# A nanobody against a helix, loop and strand of a MarR family regulator

The starting design is a nanobody that lays its CDR2 across a helix, a loop and a strand of a bacterial MarR family transcriptional regulator, with CDR3 resting alongside. All structures and changes in binding described here come from computer prediction, with no laboratory measurement.

Target: MTRPISKGFALNEYAVMQAVADNPGQTQRAISKHVGLSLGMTNLLLVRLARKGCIKMRQLDWKRTEYLLTLKGALEKSRKSFEYTLHTIRLFRQIMTNVQGVVKAEHDGGLREAFVVAWPETRQAVTGALAELDLPDLRVEFFETFGKLGSRPGVVFIATEQPAPKPAPGQRHVRLLDAADLKFKFPT

Starting design: QVQLQESGGGLEQPGGSLRLSCATSGVIISKVRIGWYRQAPGKQRELVATFLKGGTQLYADFVEGRFTISRDNAKNTVYLQMNGLRPEDTAVYYCHAADTDPFNIPTAEYWGQGTQVTVSS

A model of the two together, with the target as the first chain:
């Protein structure tokens, strides 16, 4: 079985710091449940954070250990929160620029009708990207699912994580988002 | 002062047609997001069709090719041609104009008073 390579590790580290800050004195098992990580991964992140000086252990009695955020940990948590905000803004701009490039190229090539399969959130981003382009006579229909789209012939822009079926006859799929753009969503 | 005045609503049979008009003043319709929303009783207002600032026409999936948005910039008027009407199209239809930021989020919004469309079952 292959391990996911470094996916969400920084987000998971941030989540553990948040859990420690919000509820000091949680057991390792309780932190694991709160952040939705395995006990082994939670232990790894706690050990790493302790080695960095971001948390400390305090033995309350022979069975209970408390994890506390240090001043360094509080500062790192604050810096990480700001970094995630900036990263989210940059990712959104990159997505919009990519969408604009793809749709503009298709429109320059003569496209005047298109379908978009998108989640409500990515629909908002695609709409914003299109509004900033001069795309006269382009008609766009949004669908939440490939099922609702069906076998309609034409160009389908994909802005969703849903697995795309094989294109129907006369249907061409064009991806607006790639898997890398979607990797920065919060882990579950 | 921006004003939006809808007209053309009424009672129609299933499969029938209506053409809604939105006469505007105080706005240049080619430079704003402008289009149509609807609200059925007990439901939230939802987009039907709109022009984006760049001229792209956007349609909701329930339209299914039955409605066409158009505009006459010289008359400052936006239209919605509604064909193949169904009972579920029964709603108050609102003209909506907005100045939007680069993310298509309204920074200023204007609404008409609405026109009733009723499709008998």
């Amino acid at each position: 079985m292959t391990r996911p390579i470094s996916k969400g590790f920084a987000l998971n580290e941030y989540a553990v710091m948040q859990a420690v800050a919000d509820n000091p004195g949680q057991t390792q098992r309780a932190i694991s449940k709160h952040v939705g990580l395995s006990l082994g991964m939670t232990n790894l992140l706690l050990v790493r954070l302790a080695r960095k000086g971001c948390i400390k252990m305090r033995q309350l009695d022979w069975k209970r250990t408390e994890y506390l955020l240090t001043l360094k940990g509080a500062l790192e948590k604050s810096r990480k929160s700001f970094e995630y905000t900036l990263h989210t803004i940059r990712l959104f701009r990159q997505i919009m620029t990519n969408v604009q490039g793809v749709v503009k190229a298709e429109h320059d090539g003569g496209l005047r009708e298109a379908f978009v399969v998108a989640w409500p959130e990515t629909r908002q981003a695609v709409t914003g990207a299109l509004a900033e382009l001069d795309l006269p006579d382009l008609r766009v229909e949004f669908f939440e699912t490939f099922g609702k789209l069906g076998s309609r012939p034409g160009v389908v822009f994909i802005a969703t994580e849903q697995p795309a079926p094989k294109p129907a006859p006369g249907q061409r799929h064009v991806r607006l988002l790639d898997a890398a753009d979607l990797k920065f969503k919060f882990p579950t | 002062q921006v004003q939006l005045q809808e007209s053309g609503g009424g009672l129609e049979q299933p499969g029938g047609s209506l053409r809604l008009s939105c006469a505007t003043s105080g706005v240049i319709i080619s430079k704003v997001r402008i289009g149509w929303y609807r609200q059925a009783p007990g439901k939230q207002r939802e987009l039907v069709a709109t022009f984006l600032k760049g001229g792209t026409q956007l349609y909701a999936d329930f339209v299914e090719g039955r409605f066409t948005i158009s505009r006459d910039n010289a008359k400052n008027t936006v239209y919605l041609q509604m064909n193949g009407l169904r009972p579920e199209d029964t709603a108050v239809y609102y003209c909506h104009a907005a100045d939007t930021d680069p993310f298509n989020i309204p920074t200023a919004e204007y609404w008409g008073q609405g026109t009733q469309v009723t499709v008998s079952s």

Numbering runs sequentially along each chain and follows no antibody scheme. Binder Gln57 and Tyr59 pair backbone to backbone with target Leu138, Val140 and Phe142, while binder Leu52, Thr56 and Leu58 cover the mostly nonpolar surface between helix and strand. Binder Lys53 and Asp61 form salt bridges with target Glu132 and Lys148, respectively. Each step edits the parent, the best design so far.

## The nonpolar patch and the CDR3 flank

Step 1 combines Leu52→Ser, Thr56→Ser and Phe103→Leu. Leu52 lies against target Thr127, Leu130 and Ala131, Thr56 against target Leu138 and Val140, and Phe103 against target Phe92 and Met96. The variant ranks far lower and is dropped. The model cannot place it reliably, perhaps because all three edits remove nonpolar surface.

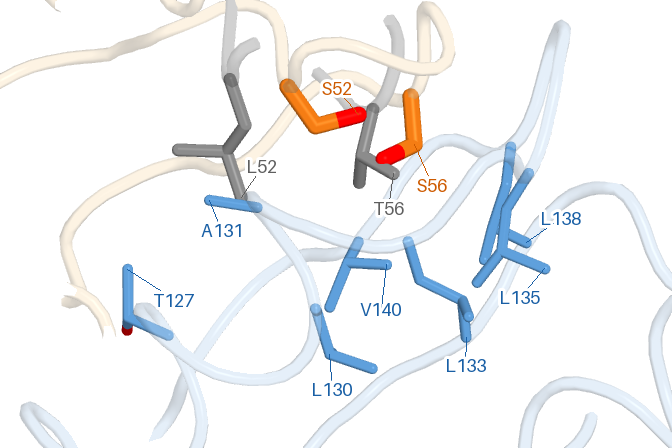
Thr56→Ser and Leu52→Ser near target Leu130 and Leu138, with old side chains gray, new ones orange and target residues blue. These views use one predicted model apiece and draw its polar contacts as dashes; the text follows the consensus of the predictions, so the two can differ.

Step 2 makes Thr56→Ile and Asn104→Asp. The threonine touches target Leu138 and Val140, the asparagine target Thr127, Gly128 and Ala131. The pair is predicted to strengthen binding, and this design becomes the parent. Ile56 additionally reaches target Leu130, Leu133 and Leu135, and Asp104 makes a backbone hydrogen bond to target Gln124. Binder Gly54 switches its backbone bond from target Leu135 to Ala131. Replacing a hydroxyl with hydrocarbon plausibly suits this cluster of leucines, though either edit could supply the gain.

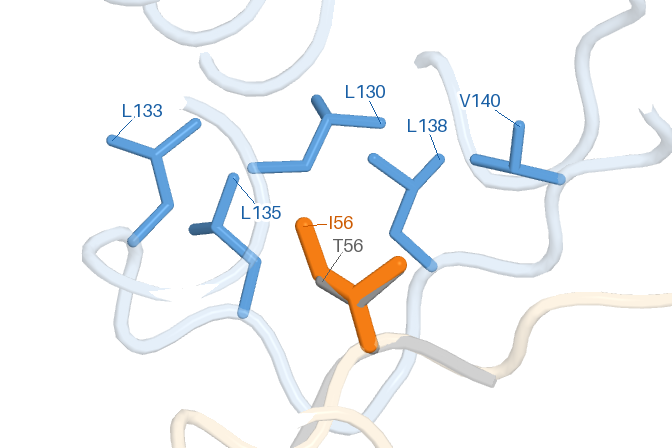
Thr56→Ile among target Leu130, Leu133, Leu135, Leu138 and Val140.

Step 3 tries Leu52→Met, on target Thr127, Leu130 and Ala131, and Phe103→Tyr, on target Phe92 and Met96. It scores far below the parent. Met52 keeps the same neighbours, while Tyr103 loses target Phe92. These modest changes hardly explain so large a fall.

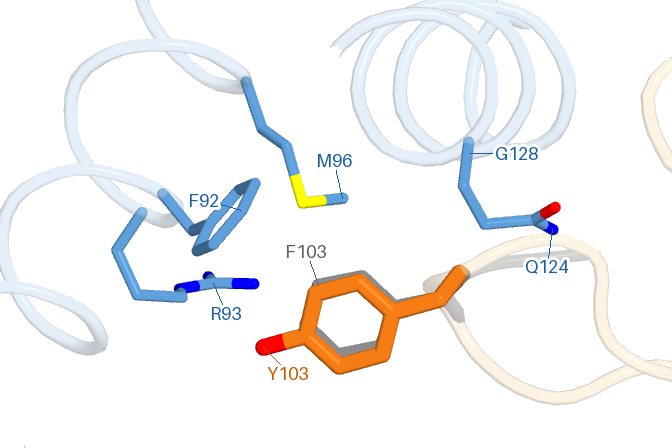
Phe103→Tyr near target Phe92, Met96 and Gln124.

## Along the target strand

Step 4 brings Ile56→Met, Leu58→Met and Tyr59→His. Ile56 occupies the target's leucine cluster, Leu58 touches target Val140 and Phe142, and Tyr59 lies over target Arg139 and Glu141. By the model, the result is much less likely to bind. No dependable placement emerges, and the flexible methionines and smaller ring may fit these surfaces less snugly.

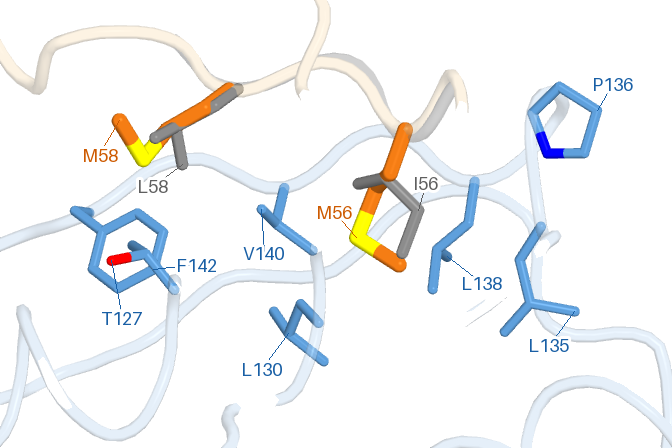
Ile56→Met and Leu58→Met near target Leu130, Leu138, Val140 and Phe142.

In step 5, Leu58→Ile and Tyr59→Leu alter the same strand contacts, and Phe103→Tyr alters the ring on target Phe92 and Met96. The variant ranks lower. The strand contacts and backbone pairing survive, and Tyr103 adds a hydrogen bond to target Arg93, so the contacts leave the decline unexplained.

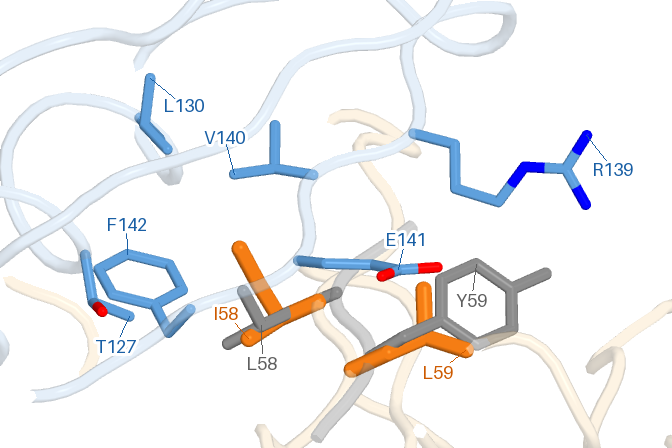
Tyr59→Leu and Leu58→Ile along target Arg139 to Phe142.

## The CDR2 turn and its neighbours

Step 6 introduces Gly54→Asn and Gly55→Tyr. Gly54 bonds to the backbone of target Ala131, and Gly55 grazes target Leu135 and Pro136. The edits are expected to hurt considerably. Asn54 bonds to the target backbone at Leu130, Ala131 and Leu133, but Tyr55 finds no lasting partner. Binder Leu52 loses target Leu130, and binder Ile56 loses target Leu133 and Val140, suggesting that the new bonds cannot repay the disturbed packing.

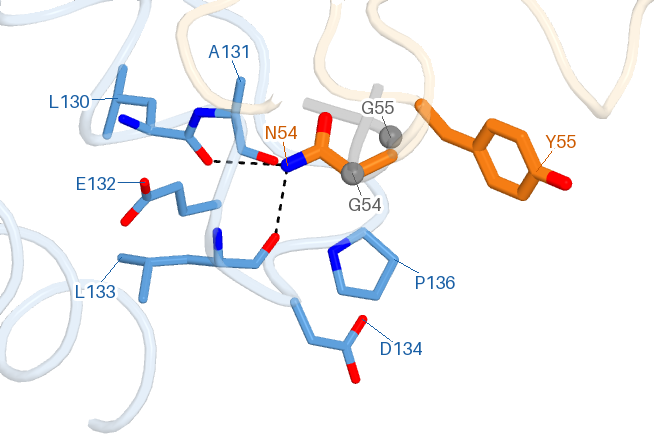
Gly54→Asn and Gly55→Tyr beside target Leu130 to Asp134.

Step 7 pairs Gly55→Met, at the edge of the target loop, with Tyr59→Val, over target Arg139 and Glu141. Predicted binding weakens sharply, and the binder's position becomes uncertain. A long side chain may crowd the turn, while valine offers the strand less surface than a ring.

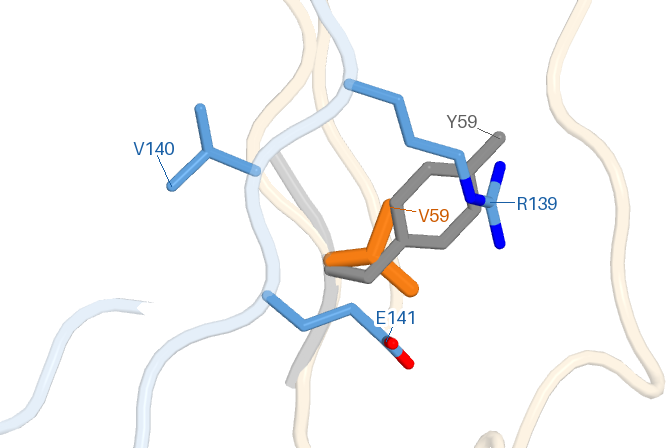
Tyr59→Val beside target Arg139, Val140 and Glu141.

Step 8 makes Ile56→Val, in the target's leucine cluster, and Leu58→Ser, on target Val140 and Phe142. The design scores far below the parent and has no trustworthy placement. Both side chains shrink, probably leaving the nonpolar patch poorly covered.

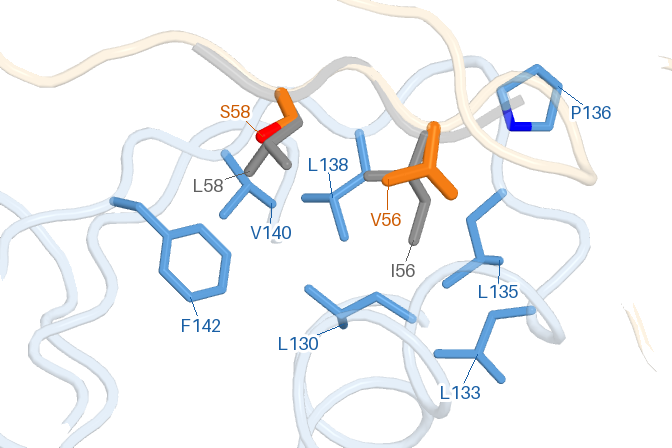
Ile56→Val and Leu58→Ser, laid onto the parent's pose, near target Leu130, Leu138, Val140 and Phe142.

Step 9 joins Gly55→Asn, beside target Leu135 and Pro136, to Ile105→Gly, which rests on target Gln124. It ranks much lower, and the model settles on no clear complex. Lost CDR3 packing or an altered CDR2 turn could be responsible.

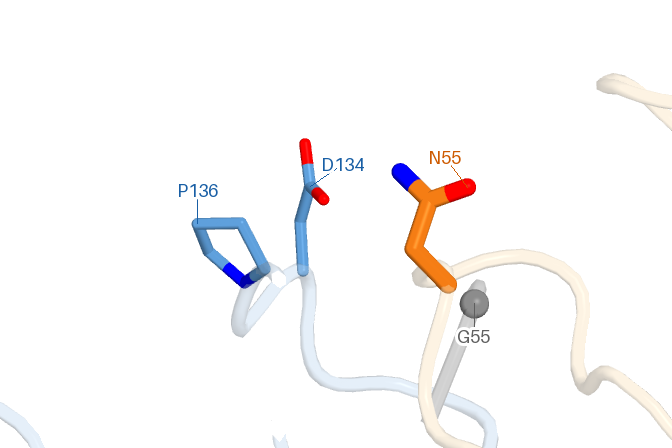
Gly55→Asn near target Asp134 and Pro136.

Step 10 tries Gly55→Pro and Gln57→Glu. The glycine skims the target loop, and the glutamine pairs with the backbone of target Leu138 and Val140. The edits are predicted to weaken binding greatly. Glu57 gains a salt bridge to target Arg139, but the binder slides, pairing Pro55 with target Val140 and Glu57 with target Val140 and Phe142. Binder Leu52 leaves target Leu130 and Ala131 for Arg123, which also lies near the like-charged binder Arg33. The shifted register probably costs more than the salt bridge returns.

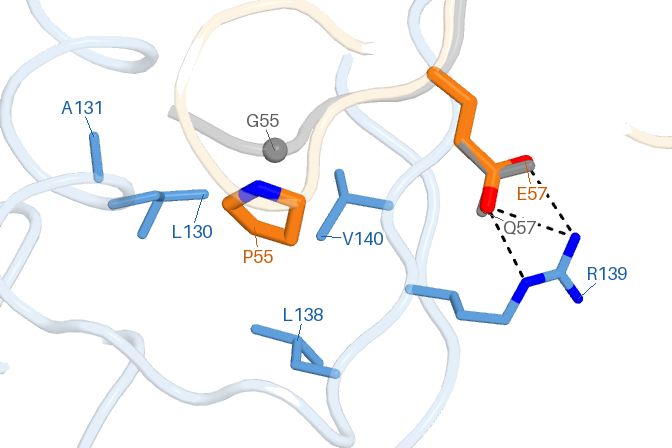
Gln57→Glu and Gly55→Pro near target Leu130, Arg139 and Val140, with the parent laid onto the new pose.

## Across helix, loop and strand

Step 11 combines Leu52→Gln, on target Thr127, Leu130 and Ala131, with Leu58→Tyr, on target Val140 and Phe142. The model finds this variant far less likely to bind and cannot seat it with confidence. A polar amide and a bulky ring may be poor substitutes on surfaces that accommodate leucine.

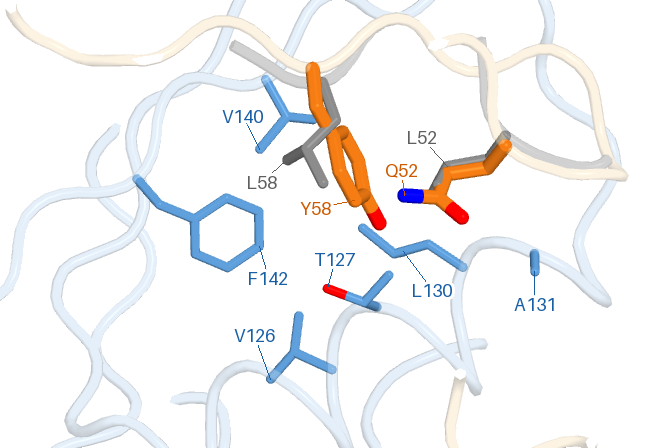
Leu58→Tyr and Leu52→Gln near target Thr127, Leu130, Val140 and Phe142.

Step 12 makes Gly54→Glu, Ile56→Val and Pro102→Arg. Gly54 bonds to target Ala131, Ile56 sits in the leucine cluster, and Pro102 brushes target Met96, Gly128 and Glu132. The set ranks far lower, with no reliable geometry. Glutamate may be repelled by target Glu132 and Asp134, and valine may underfill the cluster.

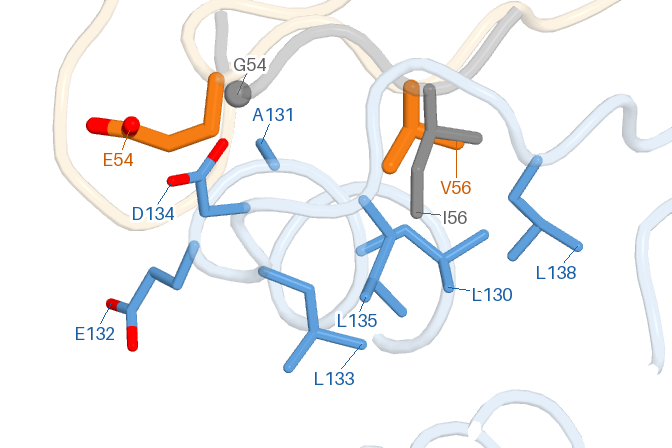
Ile56→Val and Gly54→Glu near target Leu130, Glu132, Asp134 and Leu138.

Step 13 brings Gly54→His, Gly55→Ser and Tyr59→Phe. The glycines meet target Ala131 and the loop beyond it, and the tyrosine covers target Arg139 and Glu141. This design scores above the parent and replaces it. His54 lies against target Glu132, Leu133 and Asp134, while Ser55 hydrogen-bonds to target Asp134 and the backbone of Leu135. Phe59 keeps the strand contacts. Binder Lys53 gains target Ala131, and binder Ile56 loses target Val140. A closer polar fit to the acidic loop is a plausible reason, although no edit is tested alone.

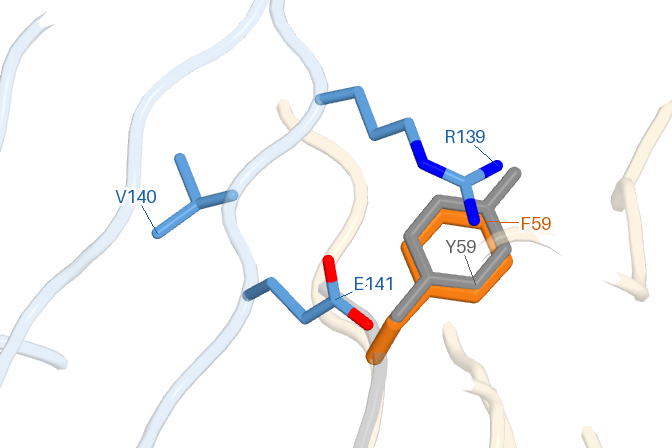
Tyr59→Phe beside target Arg139, Val140 and Glu141.

Step 14 tries His54→Trp, on target Glu132 to Asp134, and Pro102→Tyr, in faint contact with target Met96, Gly128 and Glu132. Together they are expected to hurt badly. Tyr102 settles against target Met96 and Glu132, but Trp54 only grazes the target, and binder Lys53 loses target Ala131. The CDR3 gain apparently cannot offset a looser turn.

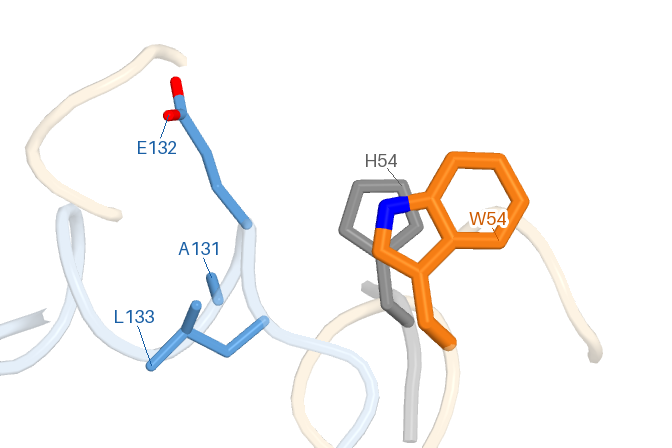
His54→Trp near target Ala131, Glu132 and Leu133, with the parent laid onto the new pose.

Step 15 combines Leu52→Ala, Ser55→Gly and Phe59→Trp. Leu52 touches target Leu130 and Ala131, Ser55 bonds to target Asp134 and Leu135, and Phe59 covers target Arg139 and Glu141. The variant ranks far below the parent, and its placement is unresolved. It likely gives up helix packing and loop hydrogen bonds, and the larger ring may fit poorly.

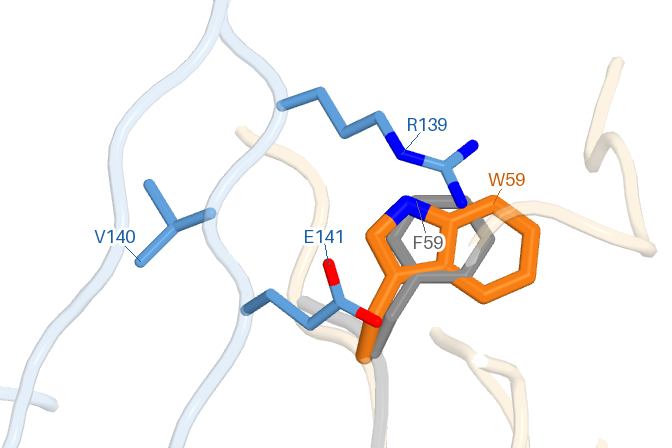
Phe59→Trp, laid onto the parent's pose, beside target Arg139, Val140 and Glu141.

## The whole interface

The best design comes from step 13 and carries Gly54→His, Gly55→Ser, Thr56→Ile, Tyr59→Phe and Asn104→Asp. It ranks far higher than the start, although its predicted interface is only moderately confident.

Final design: QVQLQESGGGLEQPGGSLRLSCATSGVIISKVRIGWYRQAPGKQRELVATFLKHSIQLFADFVEGRFTISRDNAKNTVYLQMNGLRPEDTAVYYCHAADTDPFDIPTAEYWGQGTQVTVSS

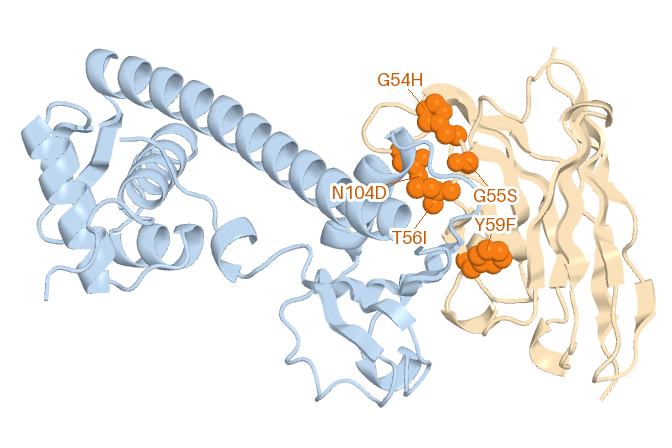
The final complex, with the target pale blue, the binder pale orange and side chains that differ from the start as orange spheres.

The predictions favor an interface carried by binder positions 52 to 59, though edits always come in groups, so individual preferences are inferred. The target's nonpolar patch suits branched aliphatic side chains: leucine at 52 and 58, and isoleucine at 56. Its strand suits backbone pairing through 57 and 59, with phenylalanine or tyrosine at 59. Its acidic stretch suits lysine at 53, histidine at 54 and a small hydrogen-bonding serine at 55. Binder Asp61, Phe103 and Asp104 hold the flanks.

The predictions disfavor designs that shrink the aliphatic residues or swap them for polar ones or methionine, place bulk or proline at 55, or put asparagine, glutamate or tryptophan at 54. An added hydrogen bond or salt bridge is not expected to help when it comes with disturbed nonpolar packing or a shifted strand register.